# Shaping a minibinder against dUTP diphosphatase

The target was dUTP diphosphatase.

Target sequence: MRIGFKALHPDAVMPKYANDQAAGADLVANIKLTLNNERFTEFTLDPGERKLIKTGVALEMPPGIWAEVRGRSGLAYNQGIAILGGTIDSDYRGDIGVIMLNTGDEPFVVKHGERIAQLVVETYVRGHFVEKAELRETARGEGGFGSTGMAA

Starting binder sequence: MKPRIILEPSPQSDQYVLDVIYPETNESLSVLADPDDSLGEIDEELTAEEAVEYLERFLEHATVDVTDAKTIRAIIEALKR

All structures and outcomes below were predicted by a model, and none was verified by measurement.

## The binder's third strand and second helix

The first swap, N26->G in the binder's third strand, was predicted to weaken binding. Neither the starting design nor the variant could be placed reliably on the target, so no contact explained the result. Glycine generally suits strands poorly, which may have contributed.

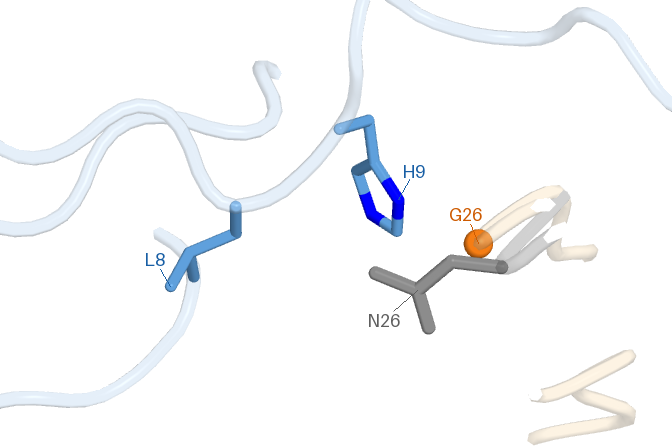
N26->G is shown with target L8 and H9, with the old side chain in gray, the new one in orange and target residues in blue. Throughout, dashed lines are the polar contacts of just the one model drawn; only those that persist from model to model count as bonds in the text.

A74->Y, in the second helix of the starting design, was also expected to hurt. A methyl group gave way to a large aromatic ring, but the binder's placement remained uncertain and the cause could not be traced.

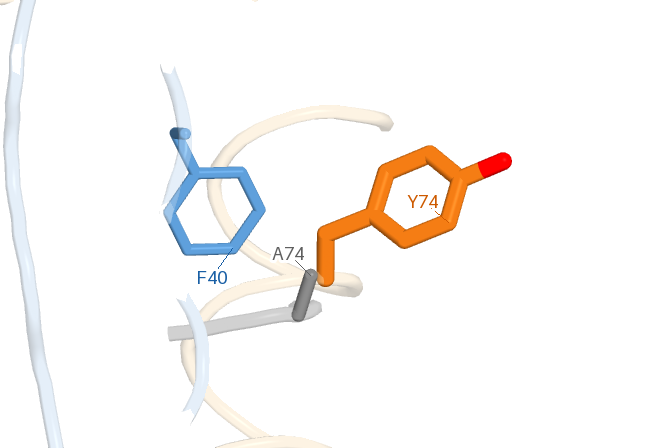
A74->Y is shown with target F40.

The calculation disfavored I75->L, at the next position in that helix. Leucine kept the size and hydrophobicity of isoleucine while moving its branch point. Again there was no dependable complex to interpret, and the starting design remained the running best.

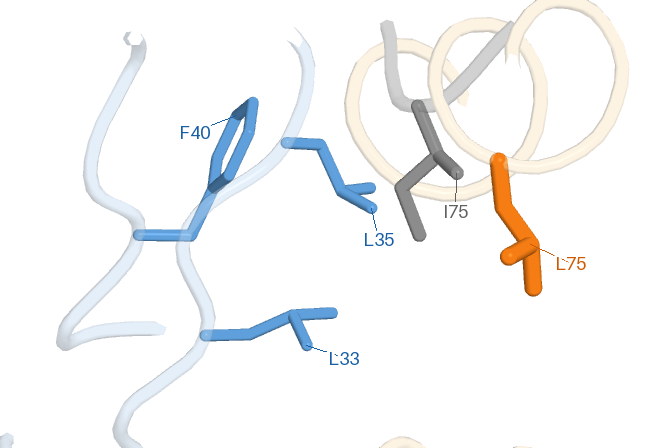
I75->L appears with target L33, L35 and F40.

## Binder loops and the helical edge

D65->E, in the loop leading into the binder's second helix, was predicted to strengthen binding greatly. With aspartate the binder had no well-defined position on the target. With glutamate it did: E65 lay against target E49 and hydrogen-bonded to the backbone of target R50. The extra methylene probably let the carboxylate reach that backbone, a benefit that seemed to outweigh the nearby negative charge of target E49. This variant became the running best, and E65 was carried forward.

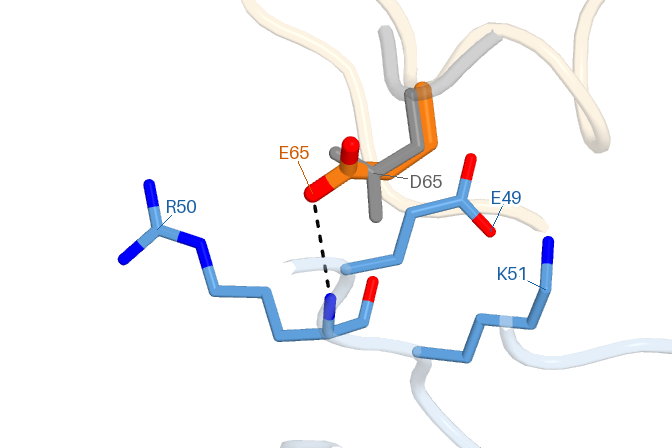
D65->E is drawn with target E49, R50 and K51.

With A78->R, the modelled interaction got much weaker. Binder A78, late in the second helix, had nestled against target E38 and F40 while its backbone hydrogen-bonded to target N36. The arginine variant could no longer be positioned reliably. Although arginine can pair with a glutamate, this close-fitting site probably lacked room for it.

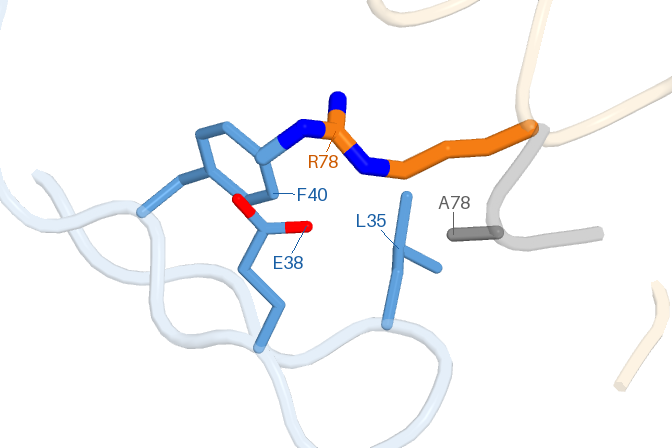
A78->R is shown with target L35, E38 and F40.

Q12->L, in a binder loop, was expected to hurt. Glutamine had rested on target G97 and hydrogen-bonded to its backbone. Leucine still touched G97 and also reached target I99, but could not make that bond. Elsewhere, binder L29 gained contact with target I31, and binder S28 lost a hydrogen bond to target H9. The added nonpolar contact apparently did not repay the lost polar bonds.

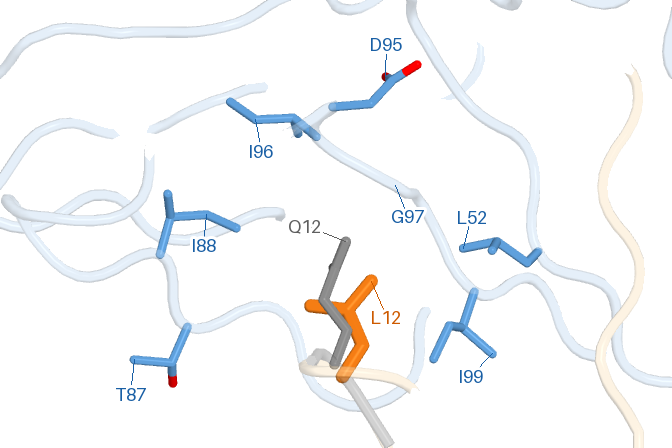
Q12->L appears among target residues including I88, D95, G97 and I99.

The calculation strongly disfavored D68->N in the binder's second helix. The aspartate's salt bridge to target K51 became a hydrogen bond from a neutral amide. Binder V66 and T67 also lost their backbone hydrogen bonds to target E49, although binder V31 gained contact with target F43. Because the two side chains are nearly alike in shape, the negative charge was probably what secured this end of the helix.

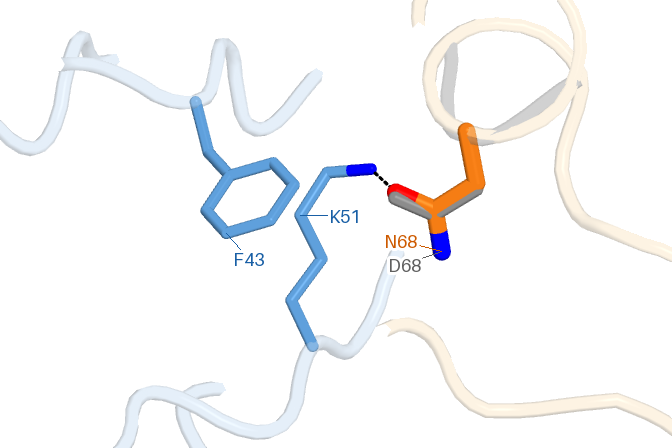
D68->N is drawn with target F43 and K51.

T71->N, about a turn further along the helix, was predicted to weaken binding sharply. Threonine had only grazed target F40 and F43, yet with asparagine the model found no reliable arrangement of the complex. Such light contacts did not explain so large an effect. Asparagine may have disturbed the helix or its packing within the binder.

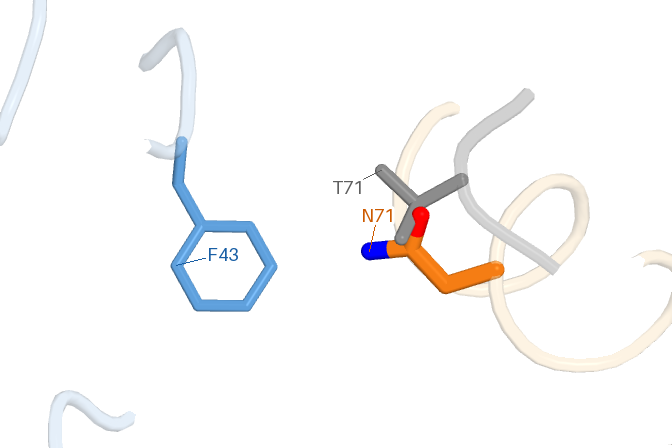
T71->N is shown with target F43.

## The binder's sheet

The modelled interaction became much weaker with E27->D in the third strand. Binder E27 had stretched along target P10, K32 and L33 and hydrogen-bonded to the backbone of target T34. With aspartate, the binder's placement became uncertain. The charge was unchanged, so the likely fault was a side chain too short to span this surface and reach the backbone.

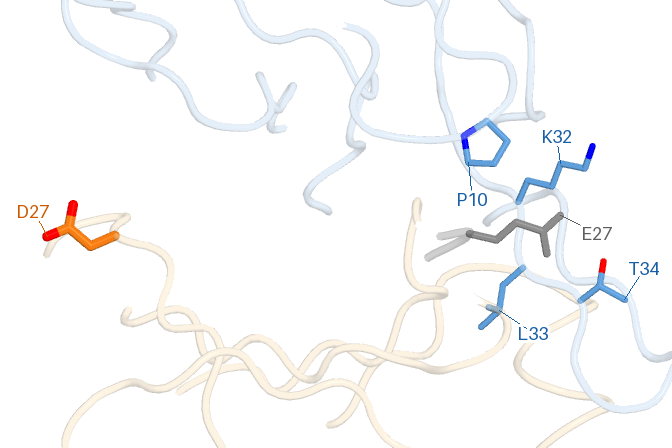
E27->D is shown with target P10, K32, L33 and T34, with the variant superimposed on the earlier design's pose.

L32->R, in the same strand, was expected to hurt badly. Leucine had lain against target K51 and L52, whereas the arginine variant had no dependable binding position. Replacing a hydrophobic contact with a positive charge beside a lysine plausibly both spoiled the packing and introduced repulsion.

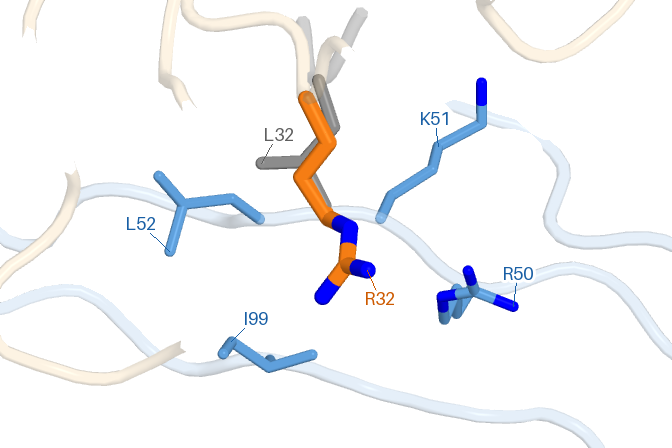
L32->R appears with target R50, K51, L52 and I99.

P3->I, in the first strand, was favored by the calculation. Proline had made no lasting contact with the target, and isoleucine only brushed target L35. Elsewhere, however, binder Y22 now met target L35, and binder L29 met target I31. The benefit may therefore have been indirect, since isoleucine suits a strand better than proline and could have settled the sheet against the target. The variant, carrying I3 and E65, became the running best.

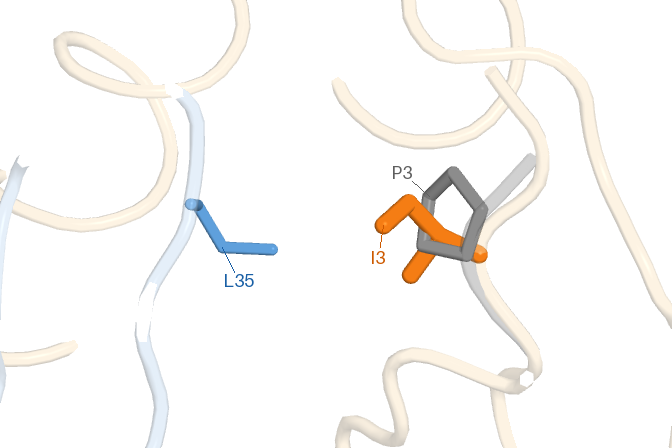
P3->I is drawn with target L35.

## The start of the helix and the face of the sheet

T67->Y, near the start of the binder's second helix, was predicted to weaken binding greatly. Threonine had hydrogen-bonded to the backbone of target T44 and to target E49 and K51, while fitting against target D46 and E49. Its own backbone had also bonded to E49. Tyrosine merely leaned on target T44, and the hydrogen bonds from binder E65 to target R50 and from binder V66 to target E49 disappeared. The ring was probably unable to fit this compact polar network.

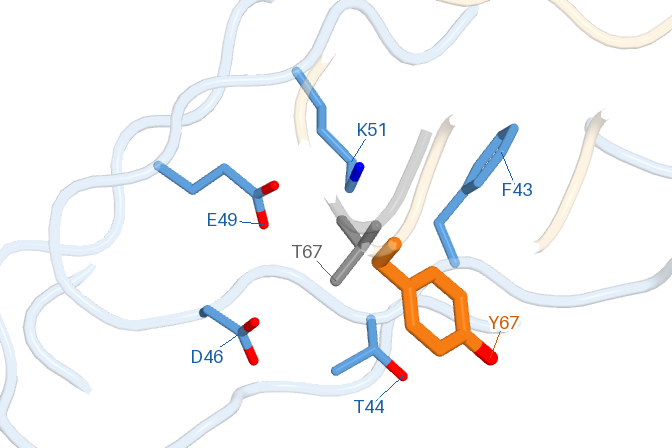
T67->Y is shown with target F43, T44, D46, E49 and K51.

V20->W, in the second strand, left the modelled interaction about the same. Both side chains rested on target L33. Binder I3 and V31 gained packing with target L35 and F43, respectively, while binder S28 exchanged its hydrogen bond to target H9 for simple contact. The site seemed to accept extra bulk without net benefit, and V20 was retained.

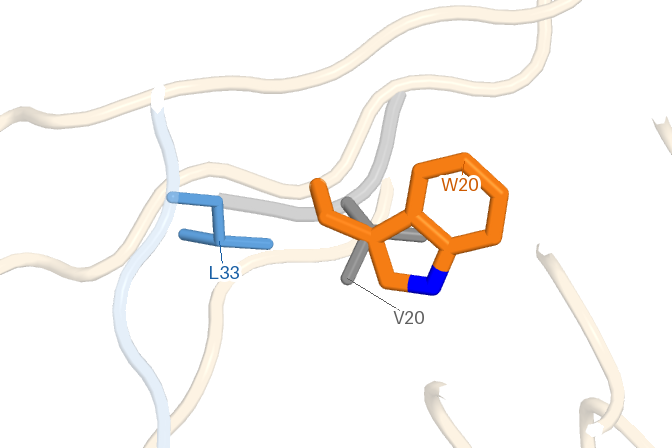
V20->W appears with target L33.

The calculation was essentially indifferent to V66->P at the start of the second helix. Valine's backbone had hydrogen-bonded to target E49, which proline, lacking an amide hydrogen, only skimmed. Proline often sits comfortably at the beginning of a helix, which may have offset the loss. The running best kept V66.

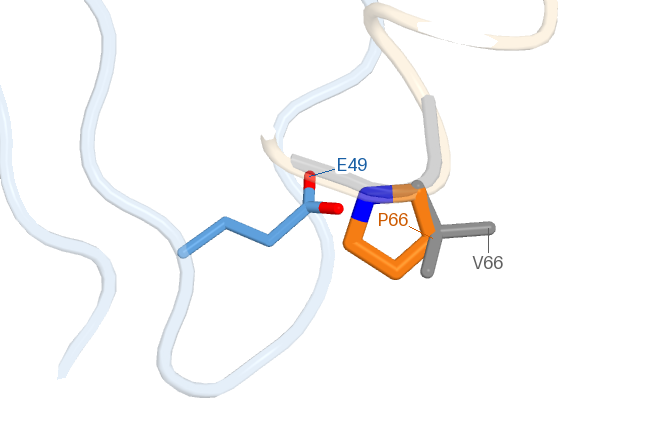
V66->P is drawn with target E49.

V31->F, in the third strand, was expected to help. Valine had made no consistent contact with the target, but phenylalanine reached target F43 and packed against it. The larger side chain probably filled a gap and buried hydrophobic surface between the aromatic rings. F31 joined I3 and E65 in the new running best.

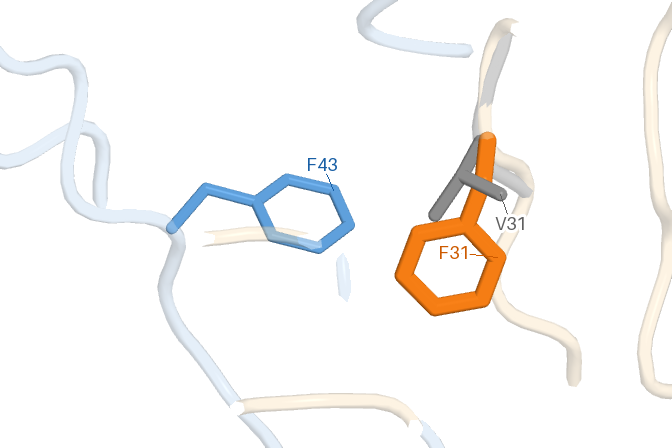
V31->F is shown with target F43.

Back in the helix, T67->D made the modelled interaction weaker. In place of threonine's hydrogen-bond network, aspartate made only glancing contact with target T44, E49 and K51. Binder V66 lost its backbone bond to target E49, and binder L29 and L32 lost their packing with target F43 and K51, respectively. A negative charge was probably unwelcome near target D46 and E49. Together with the tyrosine variant, this suggested that the site preferred a small, neutral side chain able to both donate and accept hydrogen bonds.

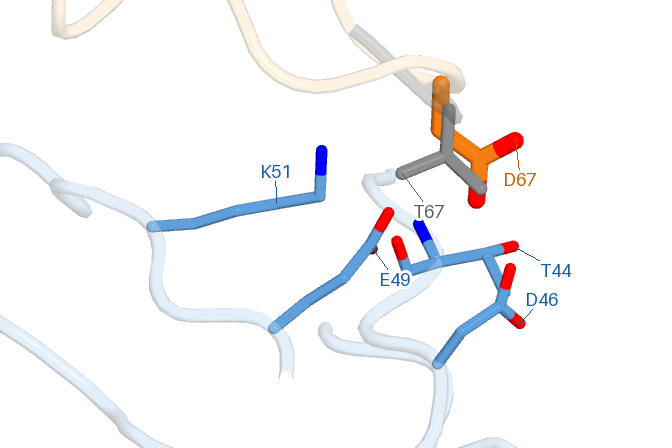
T67->D appears with target T44, D46, E49 and K51.

## The target surface from L33 to F43

Y22->R, in the binder's second strand, was predicted to leave binding roughly unchanged. Tyrosine's packing against target L35 gave way to a hydrogen bond from arginine to the backbone of target T34. Binder M1 and I75 picked up contact with target L35, and binder E27 gained a hydrogen bond to target T34. The gains and the loss appeared to balance, and Y22 stayed.

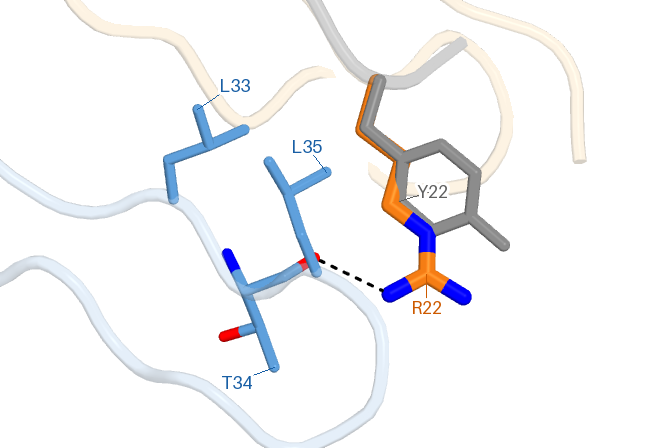
Y22->R is drawn with target L33, T34 and L35.

The calculation disfavored L79->S near the end of the binder's second helix. Leucine had sat against target L35, whereas serine scarcely reached target L35 and N36. The small polar side chain presumably left that hydrophobic surface less well covered.

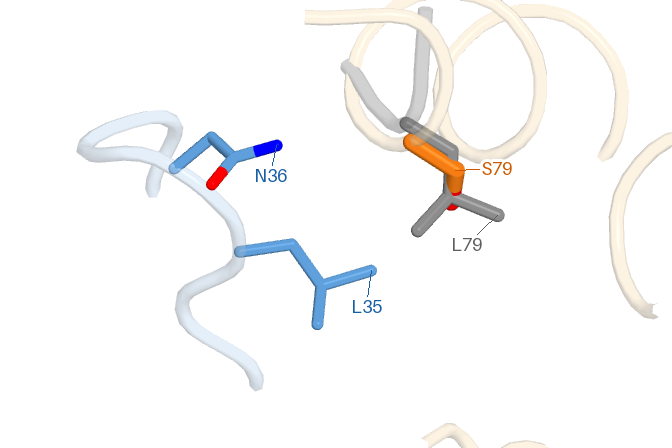
L79->S is shown with target L35 and N36.

L29->Y, in the third strand, was expected to hurt. Leucine had fitted among target I31, L33, F40 and F43. Tyrosine lost I31, kept the others, and reached target E42, hydrogen-bonding to its backbone. Binder V20 and D68 gained packing with target L33 and K51, respectively, while binder T67 lost contact with target D46. These changes did not clearly explain the result, though leucine may simply have matched the shape of the hydrophobic cluster better.

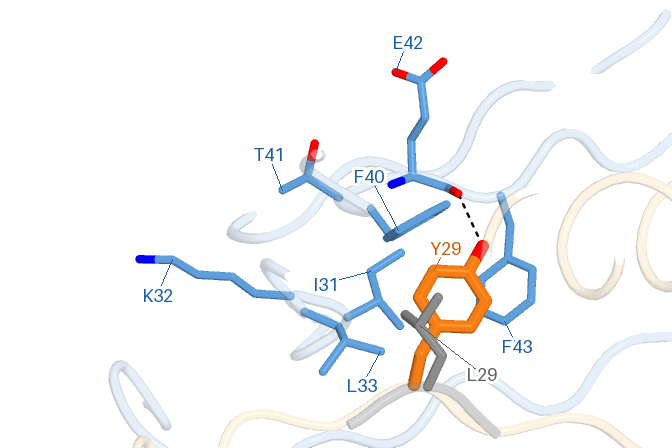
L29->Y appears among target residues including I31, L33, F40, E42 and F43.

## The interface as a whole

The best design overall was P3->I + V31->F + D65->E. It was predicted to bind far more strongly than the starting design, and its interface was modelled with confidence.

Final binder sequence: MKIRIILEPSPQSDQYVLDVIYPETNESLSFLADPDDSLGEIDEELTAEEAVEYLERFLEHATVEVTDAKTIRAIIEALKR

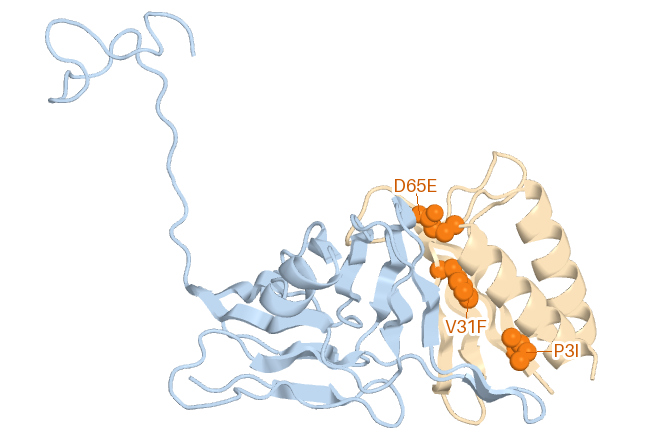
The final complex is shown with the target in pale blue, the binder in pale orange and the side chains that differ from the start as orange spheres.

The predictions favored a binder that covered the hydrophobic surface formed by target I31, L33, L35, F40 and F43. On the binder's sheet, this meant leucine at 29 and phenylalanine at 31, with a strand-friendly isoleucine at 3 probably giving indirect support. On the helix, it meant a small alanine at 78 and leucine at 79, with A74 and I75 also resting on target F40. Binder L32 extended the packing to target K51 and L52.

The favored polar contacts appeared to depend on reach and charge. Glutamate was strongly preferred to aspartate at binder positions 27 and 65, where it reached the backbones of target T34 and R50, and binder Q12 likewise bonded to the backbone of target G97. Around target E49 and K51, the calculation favored the compact hydroxyl-bearing side chain of binder T67 and the negative charge of binder D68. It also preferred threonine to asparagine at binder position 71, for reasons the contacts left unclear.

Binder positions 20, 22 and 66 tolerated the swaps tried without predicted gain. Elsewhere on the binder, the predictions argued against shortening the glutamates at 27 and 65, neutralizing D68, placing arginine at 32 or 78, adding bulk or negative charge at 67, and trading the leucines at 29 and 79 for more polar side chains.